The target was a TetR family transcription regulator from Halomonadaceae.

Target sequence: MSSTTTPALRRVLNAAVVQFARHGYEGASLSRIAADAGIRKASLYSHVKSKDELFLAVFEDALEVEARFAHECFEAPEPTLPGLRYCESLLARYADSDHFRFLLRTSYIPPESLFHELQEGYEGYMQQLLMDFTAALRRHVGGGLADQDAEVMGHAYMGLVDSLHVALIYIGQERFEARVDALERLMNESIERLVAGARHD

Starting nanobody, numbered sequentially along the chain: EVQLVESGGGVVQPGGSLRLSCVASRIGPFAFSMAWYRQTPGNQRDWLATIKILDYTDYADSVKGRFTVSRDNAKNTVYLQMNSLRPEDTALYYCRDLFRQYWGQGTLVTVSS

Structure prediction before any mutation:
């Protein structure tokens, strides 16, 4: 029987994301998650059949939350450069969102048994970012932007975003900010060239 | 590499029922949020229903109470049970893998006297 998400399930998902983000797949326990959610372990099993299923449900929830946040970064015209708002938001987002920390850490170090499912989910998240960036780039450059140029810029942006995601996990705030500044400079120079090229067409 | 194949469309009289199926190939035993959409000529695809990995569901107001989404993970299949069909339900019906961004090819449902 299908049902809508209940307050109890929401508490379970919220407790689980904290435990998985902090302790990883292996270090998190269903008993601790149930306790943190304020329910008995037996009640937890009415929602999920296994730790694997719970982990994937938490990942699904994190994808929903973070894909929405990322998309909203692109909804309004950016005052300077396409894609910069998302990049500038990442440090604060990483500090403030258990879902984002979980999403990134899990995607870079996935549990072996769930690798394929998690990889495909994360690739979908990154593909949404690519689509949003490409749309923003086309709005910024205008009708003269060749498809090949948009594709090259999209791959470059994805590479820079990947680098920023790694920096959040491993490098720290000071180096992260330096990378965003470098991204801004390089992207500005490249986009100015594309805008100039589009005017000659 | 991943394919979604819808089936079960056809012609039915108003008030009738149909059950659509969506079989996912090459995705494995787990599918994250799956959804059904429909499209009439000249219009955008309209969202109808979503089912999440734990089988929680959500519906567009236009189909609440008439349509039910479900899945069978052992068969990698998502279903849309459509009851009390109306002529305005005539459309091409698609399933979609929301997070991996895959669409099926669609199955046609025609509701006519």

All structures and binding effects here were predicted by computation, so none should be taken as an experimental result.

The first mutant combined p.Ser33Ala, p.Leu54Tyr and p.Tyr102Asp. In the binder, CDR1 Ser33 had hydrogen-bonded to target Glu60, CDR2 Leu54 had nestled among target Leu9, Val48, Glu53 and Ala57, and CDR3 Tyr102 had no lasting contact. The calculation strongly disfavored the combination. No reliable binding pose emerged. Tyrosine may have crowded the leucine's niche, but the three effects could not be separated.

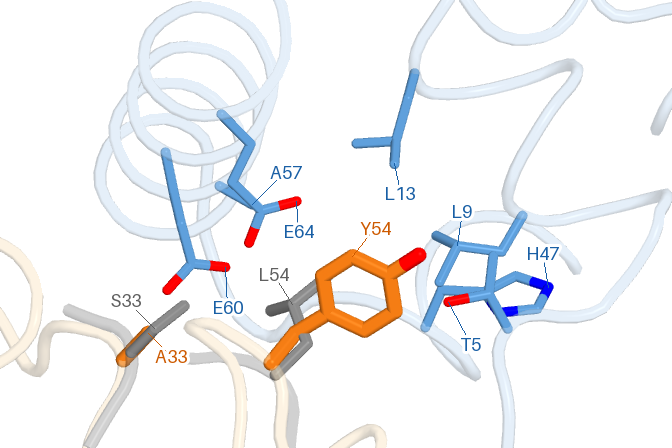
The p.Leu54Tyr and p.Ser33Ala replacements are laid onto the earlier pose near target Leu9, Ala57 and Glu60, with old side chains gray, new ones orange and target residues blue. These views use one predicted model apiece and draw its polar contacts as dashes; the text follows the consensus of the predictions, so the two can differ.

Next, p.Ile53His changed a CDR2 residue that lay against target Leu56, Ala57 and Glu60. Predicted affinity was lower than for the starting design. Histidine kept the backbone hydrogen bond to target Glu60 and added a bond to the backbone of Glu53, but binder Phe30 left target Leu56. This helix surface probably suited an aliphatic side chain better.

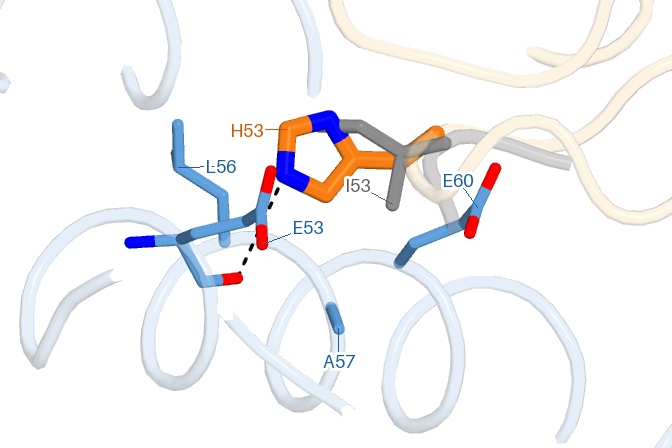
The p.Ile53His replacement is shown with target Glu53, Leu56, Ala57 and Glu60.

In CDR3, p.Gln101His replaced a glutamine that only grazed target Gly124 and Gln128. The modelled interaction got much stronger, making this mutant the current lead. Histidine hydrogen-bonded to the backbone of target Gly124 and rested against Gly124, Gln127 and Met131. Its flat ring probably used the space that glycine leaves on a helix surface.

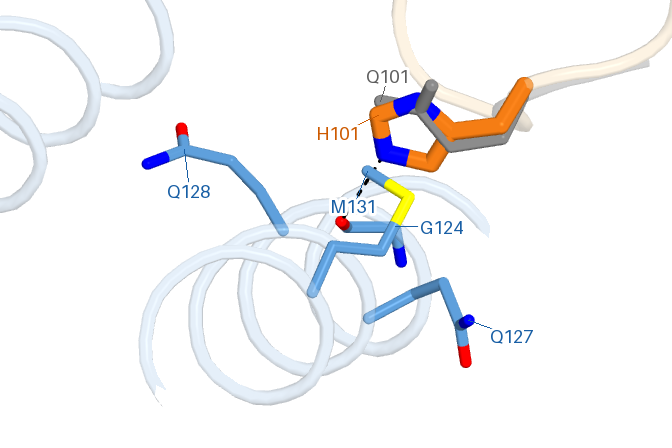
The p.Gln101His replacement is shown with target Gly124, Gln127, Gln128 and Met131.

Onto that lead went p.Arg26Ile, p.Phe32Arg and p.Thr57Arg. In CDR1, Arg26 had no stable partner, while Phe32 touched target Leu56, Phe59, Glu60 and Glu117. CDR2 Thr57 met target Ser2 and paired backbones with Ser3. Predicted affinity was far lower. The binder could not be placed with confidence, leaving the loss of aromatic packing as one possible cause.

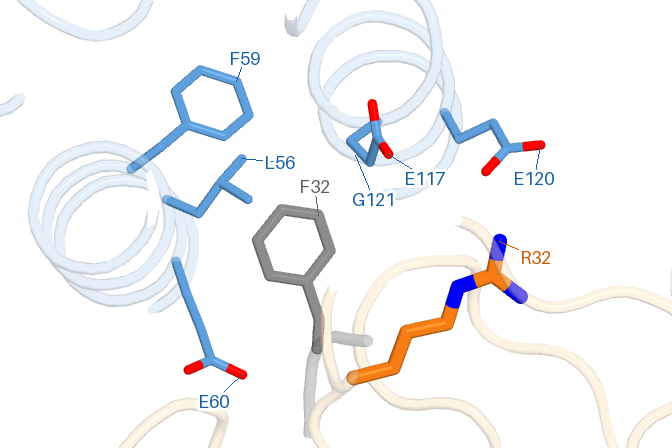
The p.Phe32Arg replacement appears among target Leu56, Phe59, Glu60 and Glu117.

The replacement p.Arg100Gly removed a CDR3 side chain that formed a salt bridge with target Glu120. The modelled interface deteriorated. Glycine made no lasting contact, and new packing by neighboring binder Leu98 and Phe99 apparently did not make up for the missing charge pair.

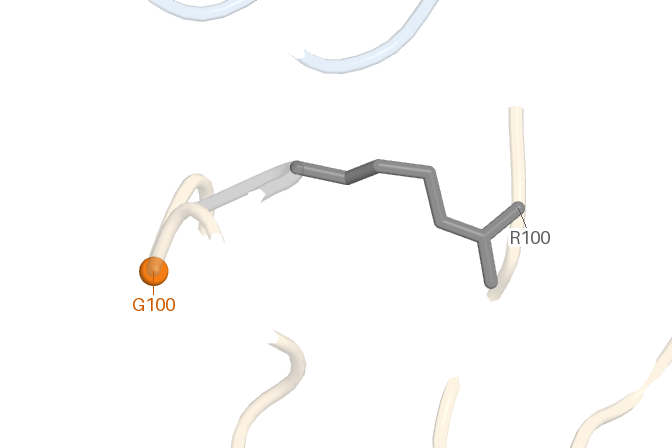
The p.Arg100Gly site is shown with the old binder laid onto the new pose.

In CDR2, p.Tyr56Arg replaced a ring that touched target Ser3, Thr4, Thr5 and Leu9 and hydrogen-bonded to His47. The calculation favored it, and it became the current lead, with His101 retained. The pose shifted, and arginine lay along target Thr5, Leu9 and Leu13, forming salt bridges with Glu60 and Asp61 despite the nearby positive Arg10. Binder Thr57 switched its backbone pairing from target Ser3 to Thr4. Either the charge pairs or the new seating could have helped.

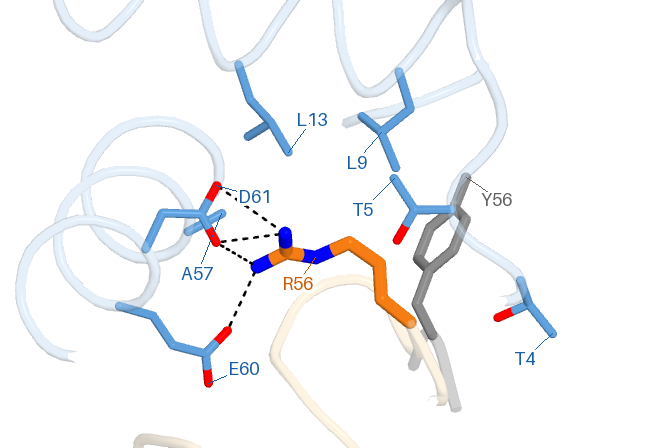
The p.Tyr56Arg replacement is shown with target Thr5, Leu9, Leu13, Glu60 and Asp61.

Then p.Phe32Arg was tried alone. By now the ring contacted target Leu56, Phe59, Glu60, Leu63, Glu117 and Gly121. The modelled interaction got much weaker. Arginine merely brushed target Glu120, and binder Ser33 lost its backbone bond to target Glu60. Despite the surrounding glutamates, this spot seemed to need hydrophobic bulk.

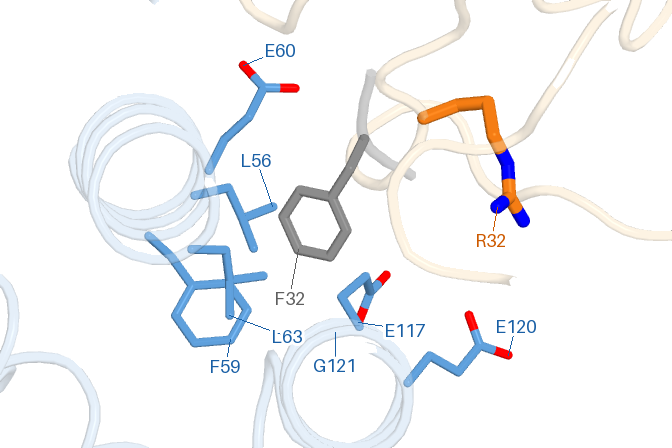
The p.Phe32Arg replacement is shown with target Leu56, Phe59, Leu63 and Glu120.

With p.Ser33Gly, the residue changed was one that bonded to target Glu60 through both backbone and hydroxyl. Predicted affinity was essentially unchanged, and the current lead kept serine. Glycine preserved the backbone bond, suggesting that the hydroxyl contributed little.

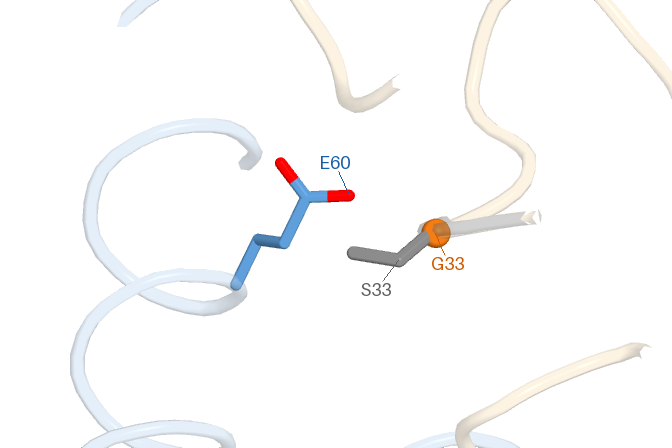
The p.Ser33Gly replacement appears beside target Glu60.

The p.Arg56Asn mutant exchanged the arginine that reached target Glu60 and Asp61 for a short, neutral amide. The calculation had no clear preference, so arginine stayed. In a shifted pose, asparagine touched target Thr4 and hydrogen-bonded to Thr5. The salt bridges therefore looked dispensable when another polar contact was available.

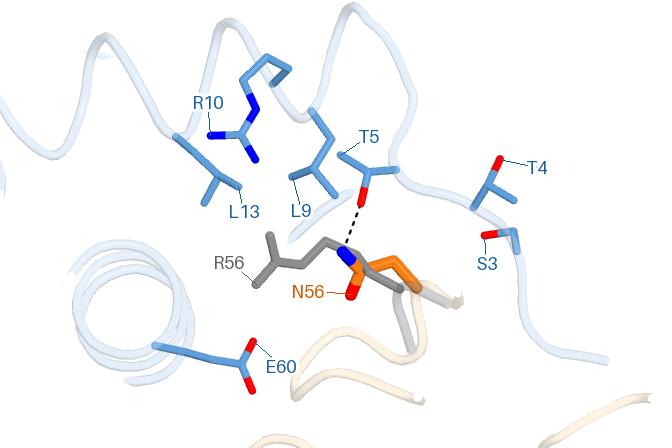
The p.Arg56Asn replacement is shown with target Thr4, Thr5, Leu9 and Glu60.

Nearby in CDR2, p.Asp58Glu lengthened a residue that touched target Met1, hydrogen-bonded to Ser3 and sat near the negative Glu64. The modelled interface held about level, and the replacement was not kept. Glutamate leaned on target Met1 and Ser3 without that hydrogen bond, and any repulsion from Glu64 presumably remained.

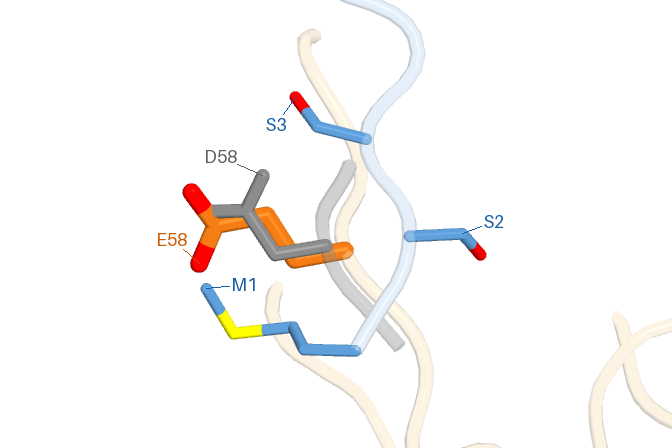
The p.Asp58Glu replacement appears alongside target Met1, Ser2 and Ser3.

Another mutant, p.Arg56Pro, replaced the arginine spanning target Thr5, Leu9, Leu13 and the acidic pair. It was disfavored by the calculation. Proline scarcely reached target Leu9, and binder Thr57 lost its backbone bonds to target Thr4. Proline offers no polar side chain, and its rigidity may have disturbed the adjacent pairing.

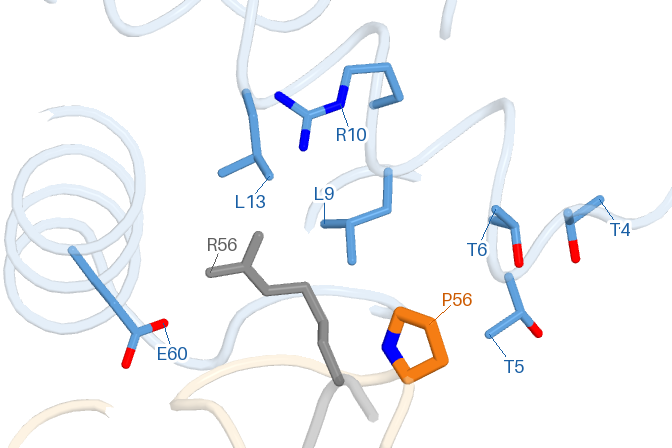
The p.Arg56Pro replacement is shown with target Thr4, Thr5, Leu9 and Leu13.

The next mutant carried p.Arg56Asp, p.Phe99Val and p.His101Gln. Besides the arginine's salt bridges, these involved CDR3 Phe99, against target Leu63 and Glu64, and His101, on the target helix around Gly124. Predicted affinity was lower. Aspartate bonded to target Thr5 and touched Leu9, valine kept only target Leu63, and glutamine only target Gly124. Undoing the earlier histidine gain likely contributed, though its share was not isolated here.

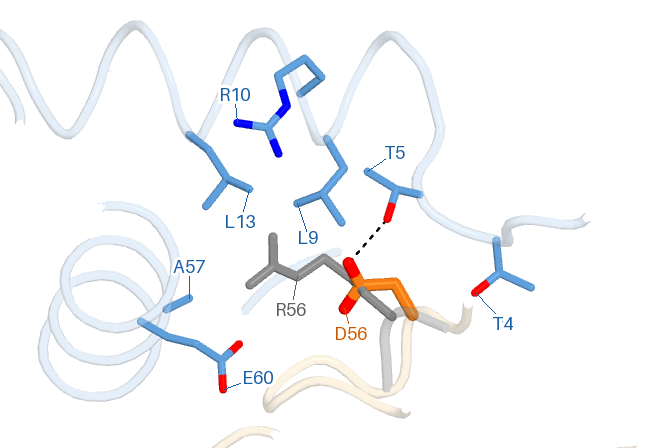
The p.Arg56Asp replacement is shown with target Thr5, Leu9, Arg10 and Glu60.

Back in CDR1, p.Phe32Ile put a branched side chain in place of the ring lying between target Leu56, Phe59, Leu63 and Glu117. The modelled interaction got weaker. Isoleucine reached only target Phe59 and Glu60, so the ring's size and shape probably mattered along with its hydrophobicity.

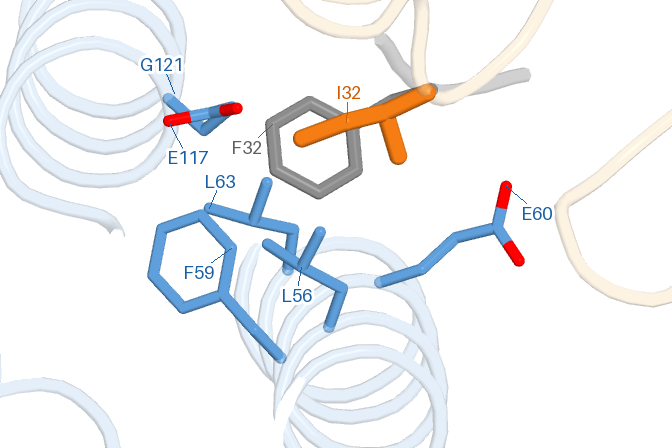
The p.Phe32Ile replacement appears among target Leu56, Phe59, Glu60, Leu63 and Glu117.

The replacements p.Thr57Gly, p.Tyr59Lys and p.Arg100Gly came together. Binder Thr57 had bonded to target Thr4 through backbone and side chain, CDR2 Tyr59 had paired backbones with target Ser2, and binder Arg100 had bridged to target Glu120. The modelled interface deteriorated sharply. The pose moved, neither glycine held a contact, and lysine only skimmed target Thr4. Loosening the target's N-terminal tail probably added to the cost already seen for losing the arginine.

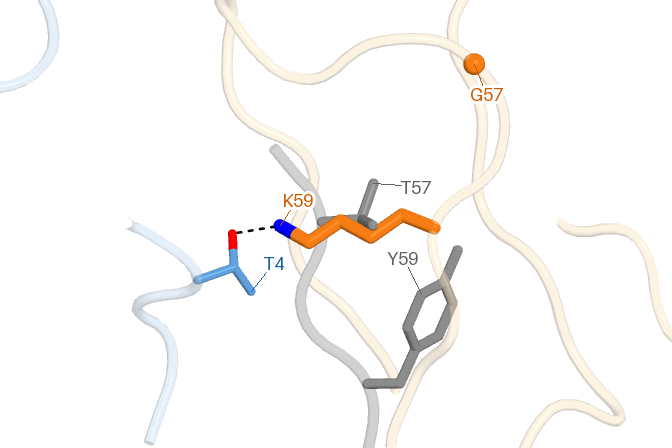
The p.Thr57Gly and p.Tyr59Lys replacements are shown near target Thr4, with the old binder laid onto the new pose.

With p.Arg100Glu, the binder's salt-bridge partner for target Glu120 became negative. The calculation disfavored this heavily. No dependable pose was found. Repulsion between the glutamates would explain why reversing the charge cost more than removing it had.

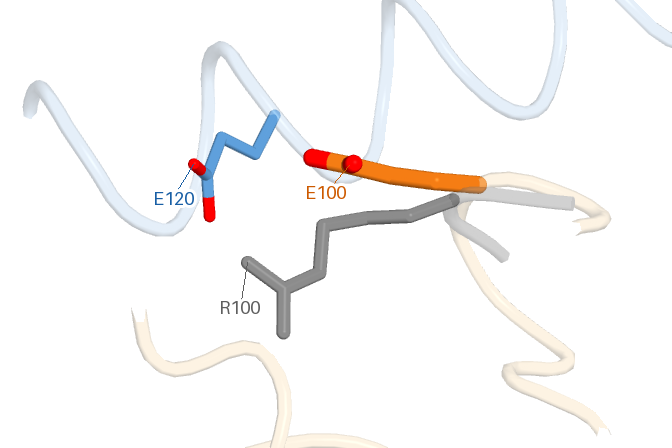
The p.Arg100Glu replacement is laid onto the earlier pose beside target Glu120.

A further mutant joined p.Arg56Asn, p.Tyr59Arg and p.Leu98Ile. Binder Arg56 had bridged to target Glu60 and Asp61, binder Tyr59 had paired with target Ser2, and CDR3 Leu98 had no persistent contact. Predicted affinity was higher, and this became the current lead. Asparagine bonded to target Thr5 and touched Leu9, the new arginine kept the backbone pairing, and isoleucine still lacked a steady partner. Binder Thr57 gained a backbone bond to target Ser3. Since p.Arg56Asn alone had been neutral, the other replacements or the combination probably mattered, but the contacts did not clearly explain how.

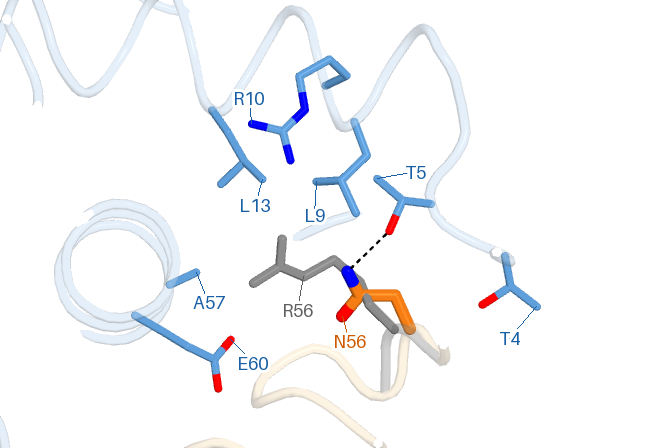
The p.Arg56Asn replacement appears with target Thr4, Thr5, Leu9 and Leu13.

That mutant was the best overall, with much higher predicted affinity than the start and a confidently modelled interface. It carried p.Tyr56Asn, p.Tyr59Arg, p.Leu98Ile and p.Gln101His.

Final sequence: EVQLVESGGGVVQPGGSLRLSCVASRIGPFAFSMAWYRQTPGNQRDWLATIKILDNTDRADSVKGRFTVSRDNAKNTVYLQMNSLRPEDTALYYCRDIFRHYWGQGTLVTVSS

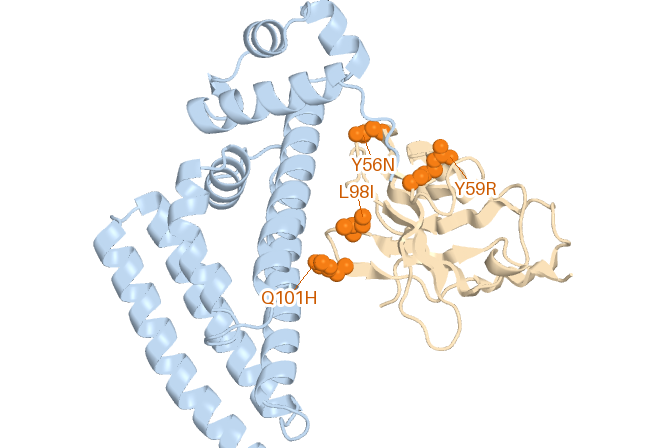
The whole final complex is shown with the target pale blue, the binder pale orange and the side chains that differ from the start as orange spheres.

Taken together, the predictions favored a binder that held both the target's helices and its N-terminal tail. On the helices, they favored an aromatic ring at binder position 32, a positive charge at 100 facing target Glu120, and histidine at 101 over target Gly124. Binder Ile53 was preferred to histidine, while Leu54 and Phe99 supplied hydrophobic packing that was never tested separately. Along the tail, the favored designs kept backbone hydrogen bonds from binder positions 57 and 59, with arginine or asparagine at 56. Binder positions 33 and 58 tolerated the small changes tried. The calculation argued against arginine or a smaller aliphatic residue at 32, proline at 56, and removing or, above all, reversing the charge at 100.